The target is a VapC family toxin of a type II toxin-antitoxin system, from a Chloroflexota bacterium.

Target sequence: MDEQIARAVSISFDTSALIYYLEKIQPYRAWLEPVIESMVAGRRWAFLSVIAEAELLVLPMRQGNREALDRLESLLTHSSITIVSLDRELAANAASFRARLNVSLMDAIIVATAVASGCDALIGNDRTCARRVTDIPYVYLDEVVGERPA

Starting binder sequence: SKKEKFKRLRELLGEFYRLENDPDTPIEELKKQYKKLEKQYDELGEPENAQQLKKFLEKLEKKRKEEQ

Computed backbone of the complex, before any changes:
């Protein structure tokens, strides 16, 4: 287990990590499952950007899939998960990250949220963020699951 | 500052789950801790997150009454 995640109590995720978990995308789902289980059990807690919530809702809303929406709502409203709104201060922090690191605005919002929340780690799968973000430990999924993209 | 408010929130969450994980903790002690969390979520502008924790406590209280 990655030492960064083994010691992390408060965590955040990018949208790709959550999609991999929810859609059971291997090998990511297998790595993510004990992390999510620890959150559901209340041994870890998460701070998620409202932008990640919005991105997760798109597909089940497009499909009219009421069952998937109910399951997503159950996960995202779990007592160990805090959805963090995007206010002007956080948006300004995101702009600073984007200007400094030249990452997408969506990635900058996710990073800024994790940093502002004081998360111990951000779990994600964006190579640019993994290389450039130093303000918070970034757990890069492609690296920790033992595979690299071809 | 927002960082200080989130630090306080993380501390309160840790204590809440420590208390909740102890089966001998009276529900009233969890309710007292919840009230601290409710205030802290409100200071962060996140009152909806507090409602989810309140629903959790209501379910826990109901479950304990059913086990009596």
């Amino acid at each position: 287990m990655d030492e960064q995640i083994a010691r992390a109590v408060s965590i955040s995720f990018d949208t790709s990590a959550l999609i991999y978990y929810l859609e059971k995308i291997q090998p990511y789902r297998a790595w993510l499952e004990p992390v999510i289980e620890s959150m559901v059990a209340g041994r870890r807690w998460a701070f998620l950007s409202v932008i990640a919530e919005a991105e997760l809702l798109v597909l089940p809303m497009r499909q009219g899939n009421r069952e998937a929406l109910d399951r997503l709502e159950s996960l995202l409203t779990h007592s160990s998960i805090t959805i963090v709104s995007l206010d002007r201060e956080l948006a300004a922090n995101a702009a600073s990250f984007r200007a400094r690191l030249n990452v997408s605005l969506m990635d900058a919002i996710i990073v800024a949220t994790a940093v502002a929340s004081g998360c111990d780690a951000l779990i994600g799968n964006d190579r640019t963020c993994a290389r450039r973000v130093t303000d918070i430990p970034y757990v890069y999924l492609d690296e920790v699951v033992g595979e690299r993209p071809a | 500052s927002k960082k200080e408010k989130f630090k306080r929130l993380r501390e309160l969450l840790g204590e809440f789950y420590r208390l909740e994980n102890d089966p001998d903790t009276p529900i009233e002690e969890l309710k007292k801790q919840y009230k601290k969390l409710e205030k802290q979520y409100d200071e962060l502008g996140e009152p909806e997150n507090a409602q989810q924790l309140k629903k959790f406590l209501e379910k826990l209280e109901k479950k304990r009454k059913e086990e009596q």

Every structure and effect described here is a prediction, and none rests on a binding measurement.

## Step 1: Tyr41Arg and Leu53Gln

Changing the binder by Tyr41Arg and Leu53Gln is predicted to be deleterious. In the parent sequence, Tyr41 on helix 2 packs against and hydrogen-bonds to target Thr82, while Leu53 on helix 3 grazes target Ser79. The variant cannot be placed reliably, perhaps because flexible polar side chains replace a ring and a hydrophobic group.

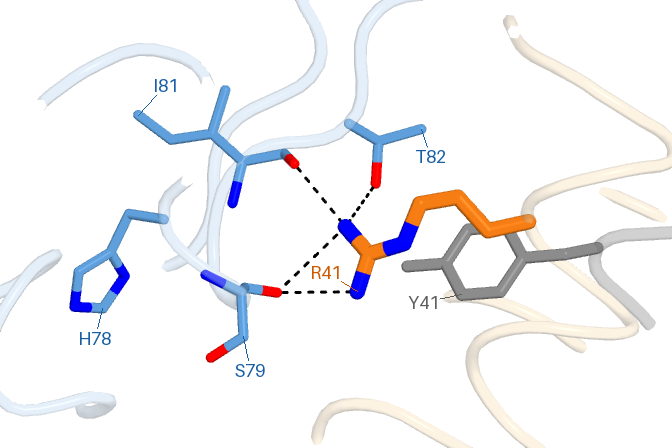
Tyr41Arg near target Ser79 and Thr82, with the old side chain gray, the new one orange and target residues blue. In every panel, a dashed line is a polar contact in that particular model; some don't hold up in repeat predictions, and the text doesn't count them.

## Step 2: Leu13Ala and Tyr17Phe

The predicted effect of Leu13Ala with Tyr17Phe is negative. Both helix 1 residues rest on target Trp45, and Tyr17 also hydrogen-bonds to target Ser79 and Ser80. Alanine removes hydrophobic bulk and phenylalanine removes a hydroxyl, but the variant's binding mode is too uncertain to show which matters.

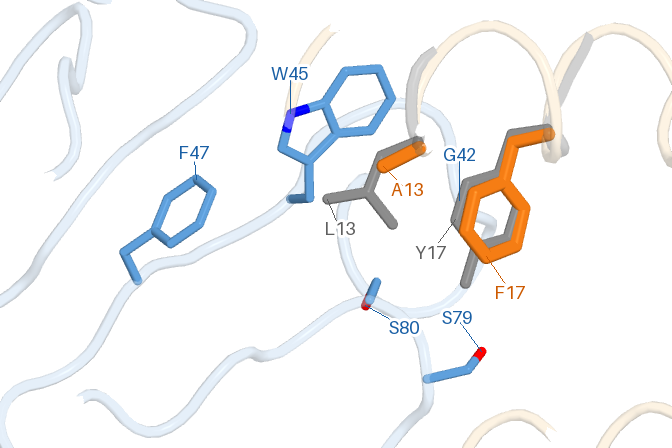
Leu13Ala and Tyr17Phe overlaid on the parent's pose, near target Trp45 and Ser79.

## Step 3: Leu9Met, Glu46Asp and Gln52Gly

Together, Leu9Met, Glu46Asp and Gln52Gly are predicted to be deleterious. In the parent, Leu9 on helix 1 touches target Phe47, Glu46 in a loop hydrogen-bonds to target Ser85, and Gln52 on helix 3 meets target Thr77. No dependable arrangement emerges. Glycine may weaken the helix, though any of the three could be responsible.

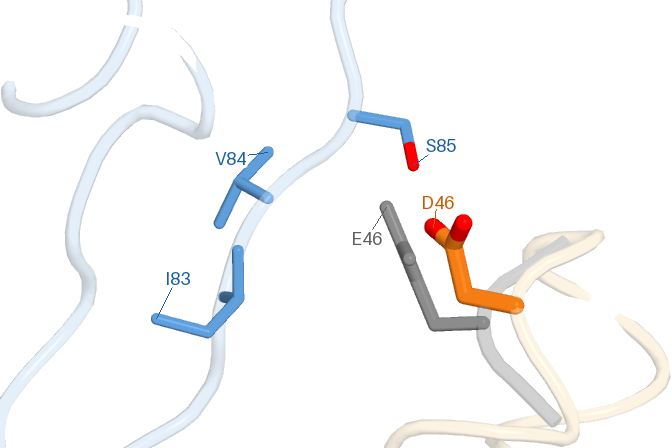
Glu46Asp overlaid on the parent's pose, beside target Val84 and Ser85.

## Step 4: Phe6Tyr and Phe56Leu

Phe6Tyr plus Phe56Leu has a negative predicted effect. Phe6 on helix 1 nestles among target Phe47, Val84, Ala116 and Ser117, and Phe56 on helix 3 covers target Ser79. The variant's placement is unclear, but a hydroxyl may be costly to bury in the largely nonpolar patch around Phe6.

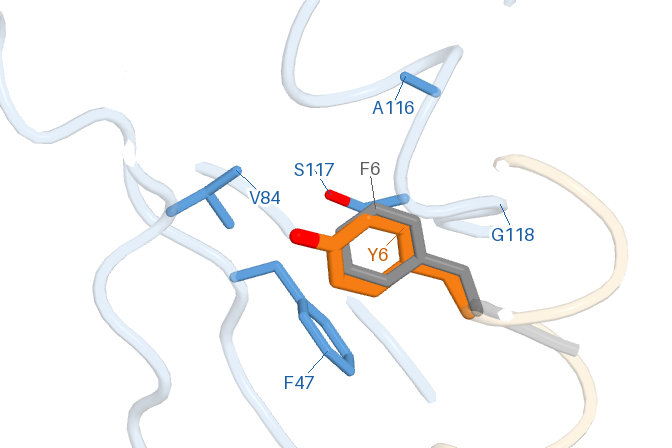
Phe6Tyr among target Phe47, Val84, Ala116 and Ser117.

## Step 5: Tyr17Phe, Asn21Asp and Gln52Asn

Tyr17Phe, Asn21Asp and Gln52Asn are jointly predicted to be beneficial. Phe17 gives up tyrosine's hydrogen bonds but packs against target Gly42, Trp45, Ser79 and Ser80. Further along helix 1, Asp21 loses a faint contact with target Ala41. The shorter Asn52 gains a hydrogen bond to the backbone of target Thr77, and binder Leu53 settles against target Ser79.

Credit cannot be divided, but the hydroxyl at position 17 appears dispensable, which casts suspicion on Leu13Ala in step 2. This variant becomes the parent sequence.

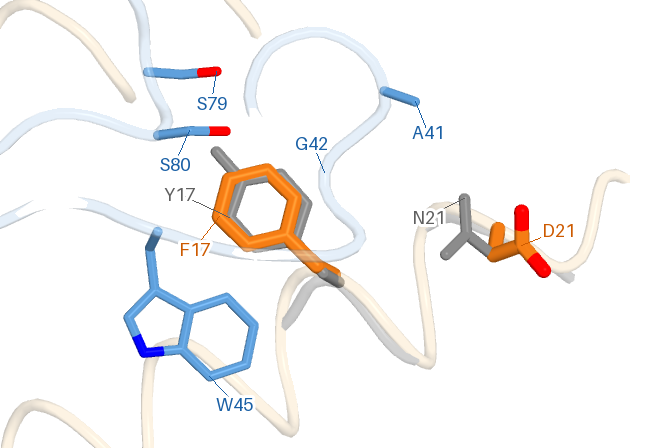
Tyr17Phe and Asn21Asp near target Ala41, Gly42, Trp45 and Ser79.

## Step 6: Arg10Ile, Tyr41Gln and Glu46His

For Arg10Ile, Tyr41Gln and Glu46His, the predicted effect is strongly negative. Arg10 on helix 1 lies against target Phe47 and Gly118 and hydrogen-bonds to the backbone of target Ser117, which an isoleucine side chain cannot do. The ring on target Thr82 also disappears. With no trustworthy model of the complex, these remain possible causes.

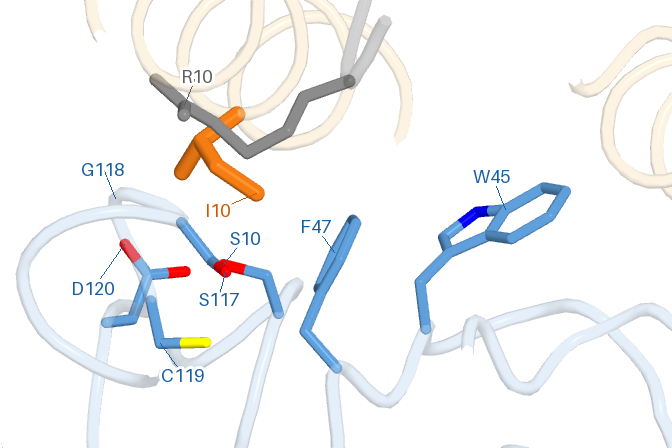
Arg10Ile near target Phe47, Ser117 and Gly118.

## Step 7: Arg10His, Tyr41Lys and Glu46Gln

The combination of Arg10His, Tyr41Lys and Glu46Gln is predicted to be deleterious. His10 keeps the bond to target Ser117 and adds one to Trp45, but leaves Gly118. Gln46 still bonds to target Ser85, though no longer to its backbone. Lys41 only brushes target Thr82, and binder Phe6, Phe17 and Asn49 each lose a packing contact, although Asn49 picks up another. Losing Tyr41 may loosen the interface, and the parent stays.

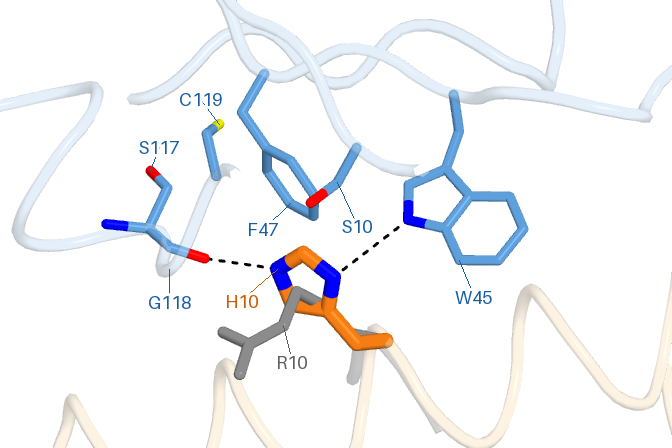
Arg10His near target Trp45, Phe47 and Ser117.

## Step 8: Phe6Ile and Asn52Gln

Phe6Ile with Asn52Gln is predicted to be highly deleterious. Isoleucine is hydrophobic but may not fill the space of the ring beside target Phe47 and Val84. Glutamine restores the longer side chain, which lacked the bond to target Thr77 in the starting binder. The variant's own contacts are unresolved.

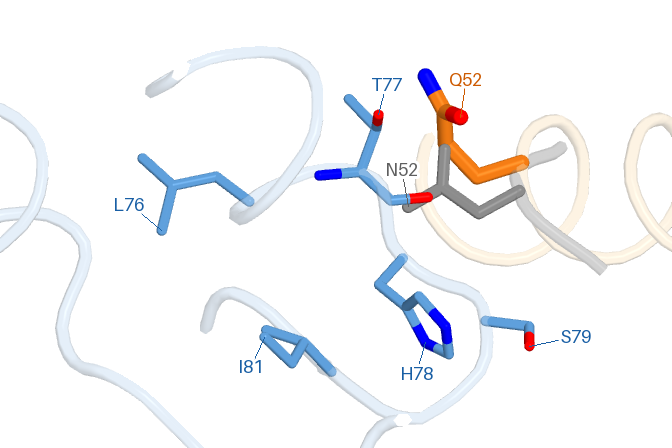
Asn52Gln overlaid on the parent's pose, near target Thr77 and His78.

## Step 9: Phe17Leu and Asn52Pro

A strongly negative effect is predicted for Phe17Leu with Asn52Pro. Leucine removes the ring lying against target Trp45, while proline removes the amide that bonds to target Thr77 and probably distorts helix 3. Either could explain why no convincing complex is modelled.

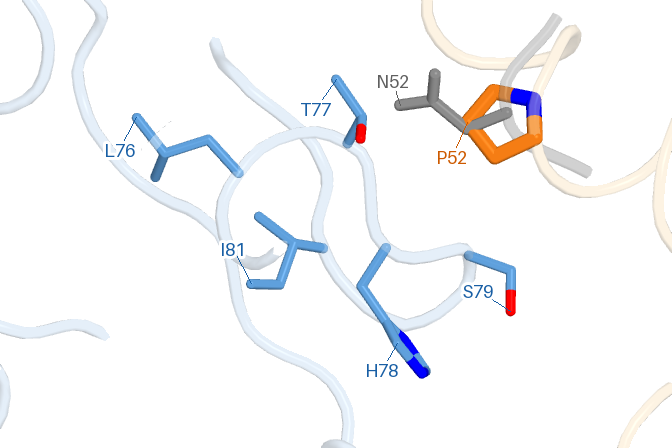
Asn52Pro near target Thr77, His78 and Ser79.

## Step 10: Leu30Ile and Lys55Arg

The predicted effect of Leu30Ile and Lys55Arg is positive. Position 30 on helix 2 has no lasting target contact before or after. On helix 3, Arg55 just reaches target Thr77, where lysine made no stable contact. So small a difference hardly explains the gain. Both changes enter the parent sequence.

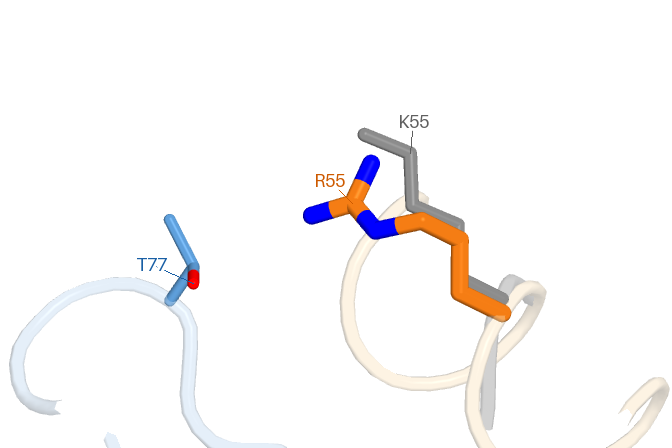
Lys55Arg beside target Thr77.

## Step 11: Glu46Ile

On its own, Glu46Ile is predicted to be beneficial. Glutamate in this loop packs against target Val84 and Ser85 and hydrogen-bonds to Ser85, whereas isoleucine only packs against Ser85. The gain is attributable to this change, yet the contacts do not account for it. One possibility is that the bonds do not repay the cost of stripping water from a charged group. Ile46 is carried forward.

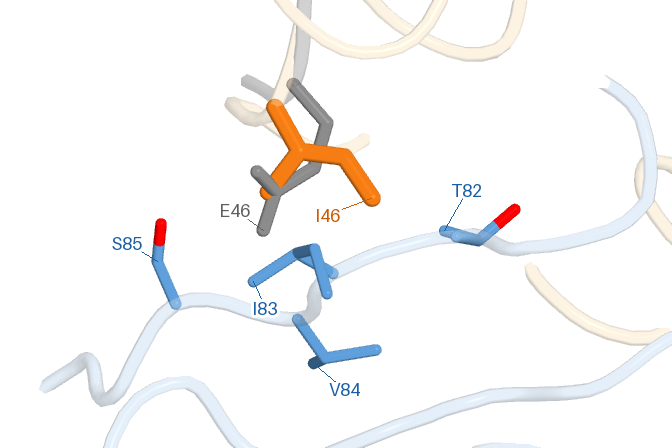
Glu46Ile beside target Val84 and Ser85.

## Step 12: Leu53Phe and Phe56Ala

Leu53Phe paired with Phe56Ala has a positive predicted effect. The ring effectively moves one turn along helix 3: Phe53 packs against target Ser79, and Ala56 scarcely reaches it. Binder Asn52 now also touches Ser79 and gains hydrogen bonds to the backbones of target His78 and Ile81. The redistributed bulk may let the helix sit closer. This pair joins the parent sequence.

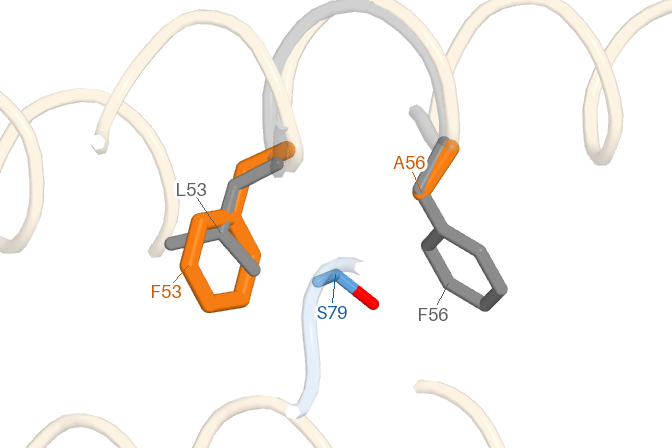
Leu53Phe and Phe56Ala around target Ser79.

## Step 13: Ile46Tyr and Arg55Leu

Ile46Tyr and Arg55Leu together are predicted to be very deleterious. In the current parent, Arg55 hydrogen-bonds to the backbone of target Thr77, a role leucine cannot take over. Tyrosine may also be too large beside target Ser85. The variant's position on the target is left undetermined.

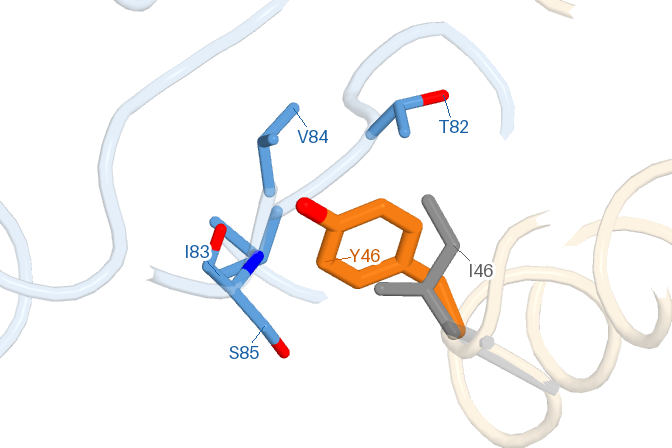
Ile46Tyr overlaid on the parent's pose, near target Val84 and Ser85.

## Step 14: Leu13Trp, Asn49Leu and Arg55His

With Leu13Trp, Asn49Leu and Arg55His, the predicted effect is sharply negative. Leu13 fits against target Trp45 and Phe47, where tryptophan could be crowded. Asn49 on helix 3 packs against target Thr82 and bonds to the backbone of Ile83, and leucine has no matching amide. Histidine may fall short of target Thr77. No reliable structure is available to test these ideas.

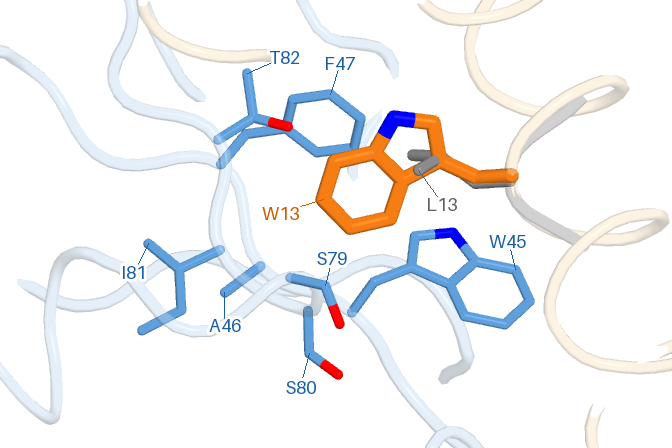
Leu13Trp overlaid on the parent's pose, near target Trp45 and Phe47.

## Step 15: Phe17His and Arg55Lys

Phe17His with Arg55Lys is predicted to be deleterious. The smaller, more polar His17 stays against target Gly42 and Trp45 but loses Ser79 and Ser80. Lys55 keeps the positive charge yet only skims target Thr77, without the hydrogen bond. Both changes thin the contacts along the same stretch of the target.

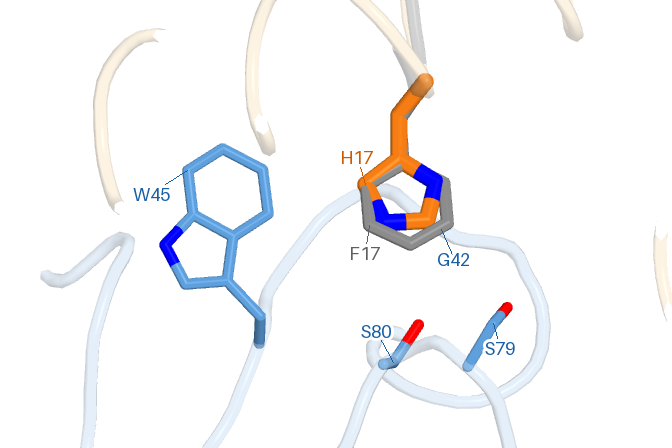
Phe17His near target Gly42, Trp45, Ser79 and Ser80.

## Step 16: Gly14Phe and Phe17Trp

The effect predicted for Gly14Phe with Phe17Trp is strongly negative. On helix 1, Phe14 packs against target Trp45, which glycine hardly touches. Trp17 gains a bond to the backbone of target Gly42 but loses Ser79 and Ser80. Two bulkier residues may push the helix off the serines, so new contacts need not mean a better fit.

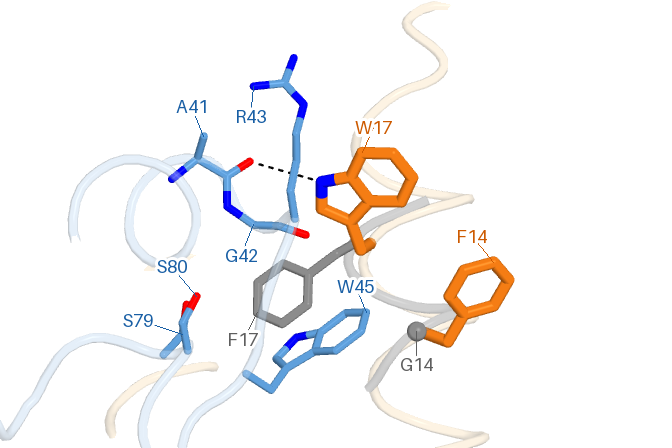
Gly14Phe and Phe17Trp near target Gly42, Trp45, Ser79 and Ser80.

## Step 17: Lys2Arg, Phe6Lys and Asn52Gln

Lys2Arg, Phe6Lys and Asn52Gln are predicted to be highly deleterious as a set. Lys2 on helix 1 forms salt bridges with target Asp87 and Glu89, which arginine could in principle keep. Likelier causes are a charge in the nonpolar site of Phe6 and a longer amide at position 52, although the variant cannot be positioned with confidence.

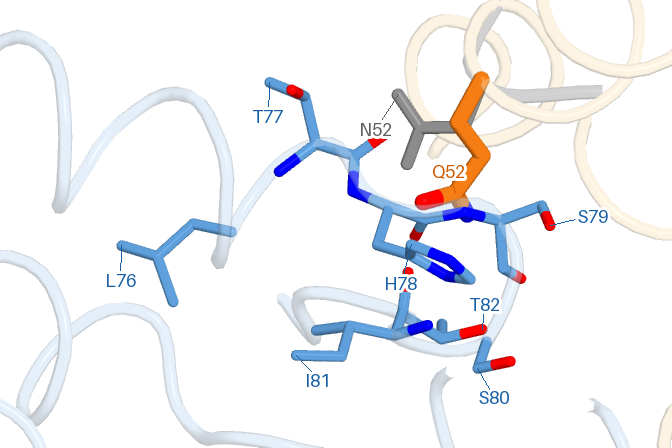
Asn52Gln overlaid on the parent's pose, near target Thr77, His78 and Ile81.

## Step 18: Leu9Trp, Asn49Tyr and Asn52Tyr

For Leu9Trp, Asn49Tyr and Asn52Tyr, the predicted effect is very negative. Large rings replace the leucine on target Phe47 and both asparagines that bond to the target backbone. Crowding and lost hydrogen bonds are plausible reasons why no clear binding mode appears.

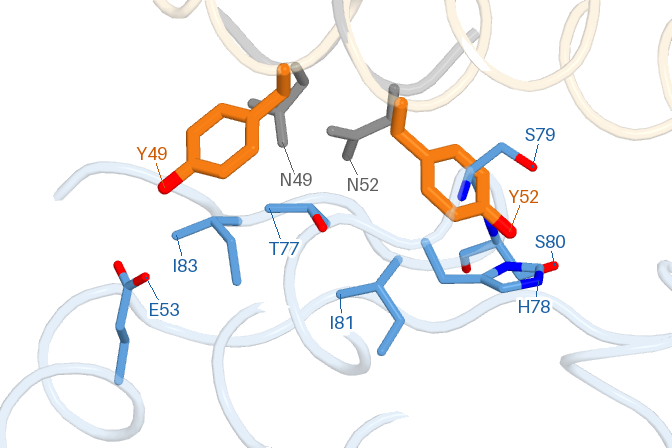
Asn49Tyr and Asn52Tyr overlaid on the parent's pose, near target Thr77, Ile81 and Ile83.

## The resulting binder

The best design is the parent sequence from step 12, carrying Tyr17Phe, Asn21Asp, Leu30Ile, Glu46Ile, Gln52Asn, Leu53Phe, Lys55Arg and Phe56Ala. It is predicted to be far better than the start, and its interface is modelled with confidence.

Final binder sequence: SKKEKFKRLRELLGEFFRLEDDPDTPIEEIKKQYKKLEKQYDELGIPENAQNFKRALEKLEKKRKEEQ

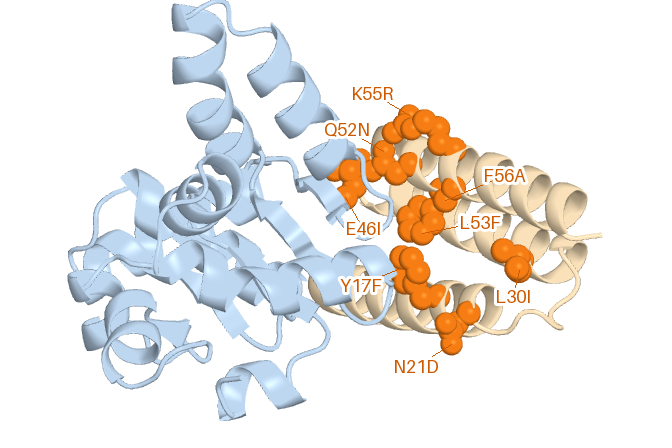
The whole complex, with the target pale blue, the binder pale orange and side chains that differ from the start as orange spheres.

Because most changes come in groups, individual preferences are inferences. On helix 1, the predictions favor closely fitted hydrophobic residues over target Trp45 and Phe47: phenylalanine at binder positions 6 and 17, and leucine at 9 and 13. Binder Arg10 bonds to target Ser117, and Lys2 pairs with target Asp87 and Glu89.

Along target Thr77 to Ile83, they favor side chains that bond to exposed backbone, namely binder Asn49, Asn52 and Arg55. Packing comes from binder Tyr41 on target Thr82, Phe53 on Ser79 with a small residue at binder position 56, and binder Ile46 on target Ser85.

The predictions argue against polar or charged groups at binder position 6, tryptophan at 9, 13 or 17, losing the ring at 41, and replacing the asparagines at 49 and 52.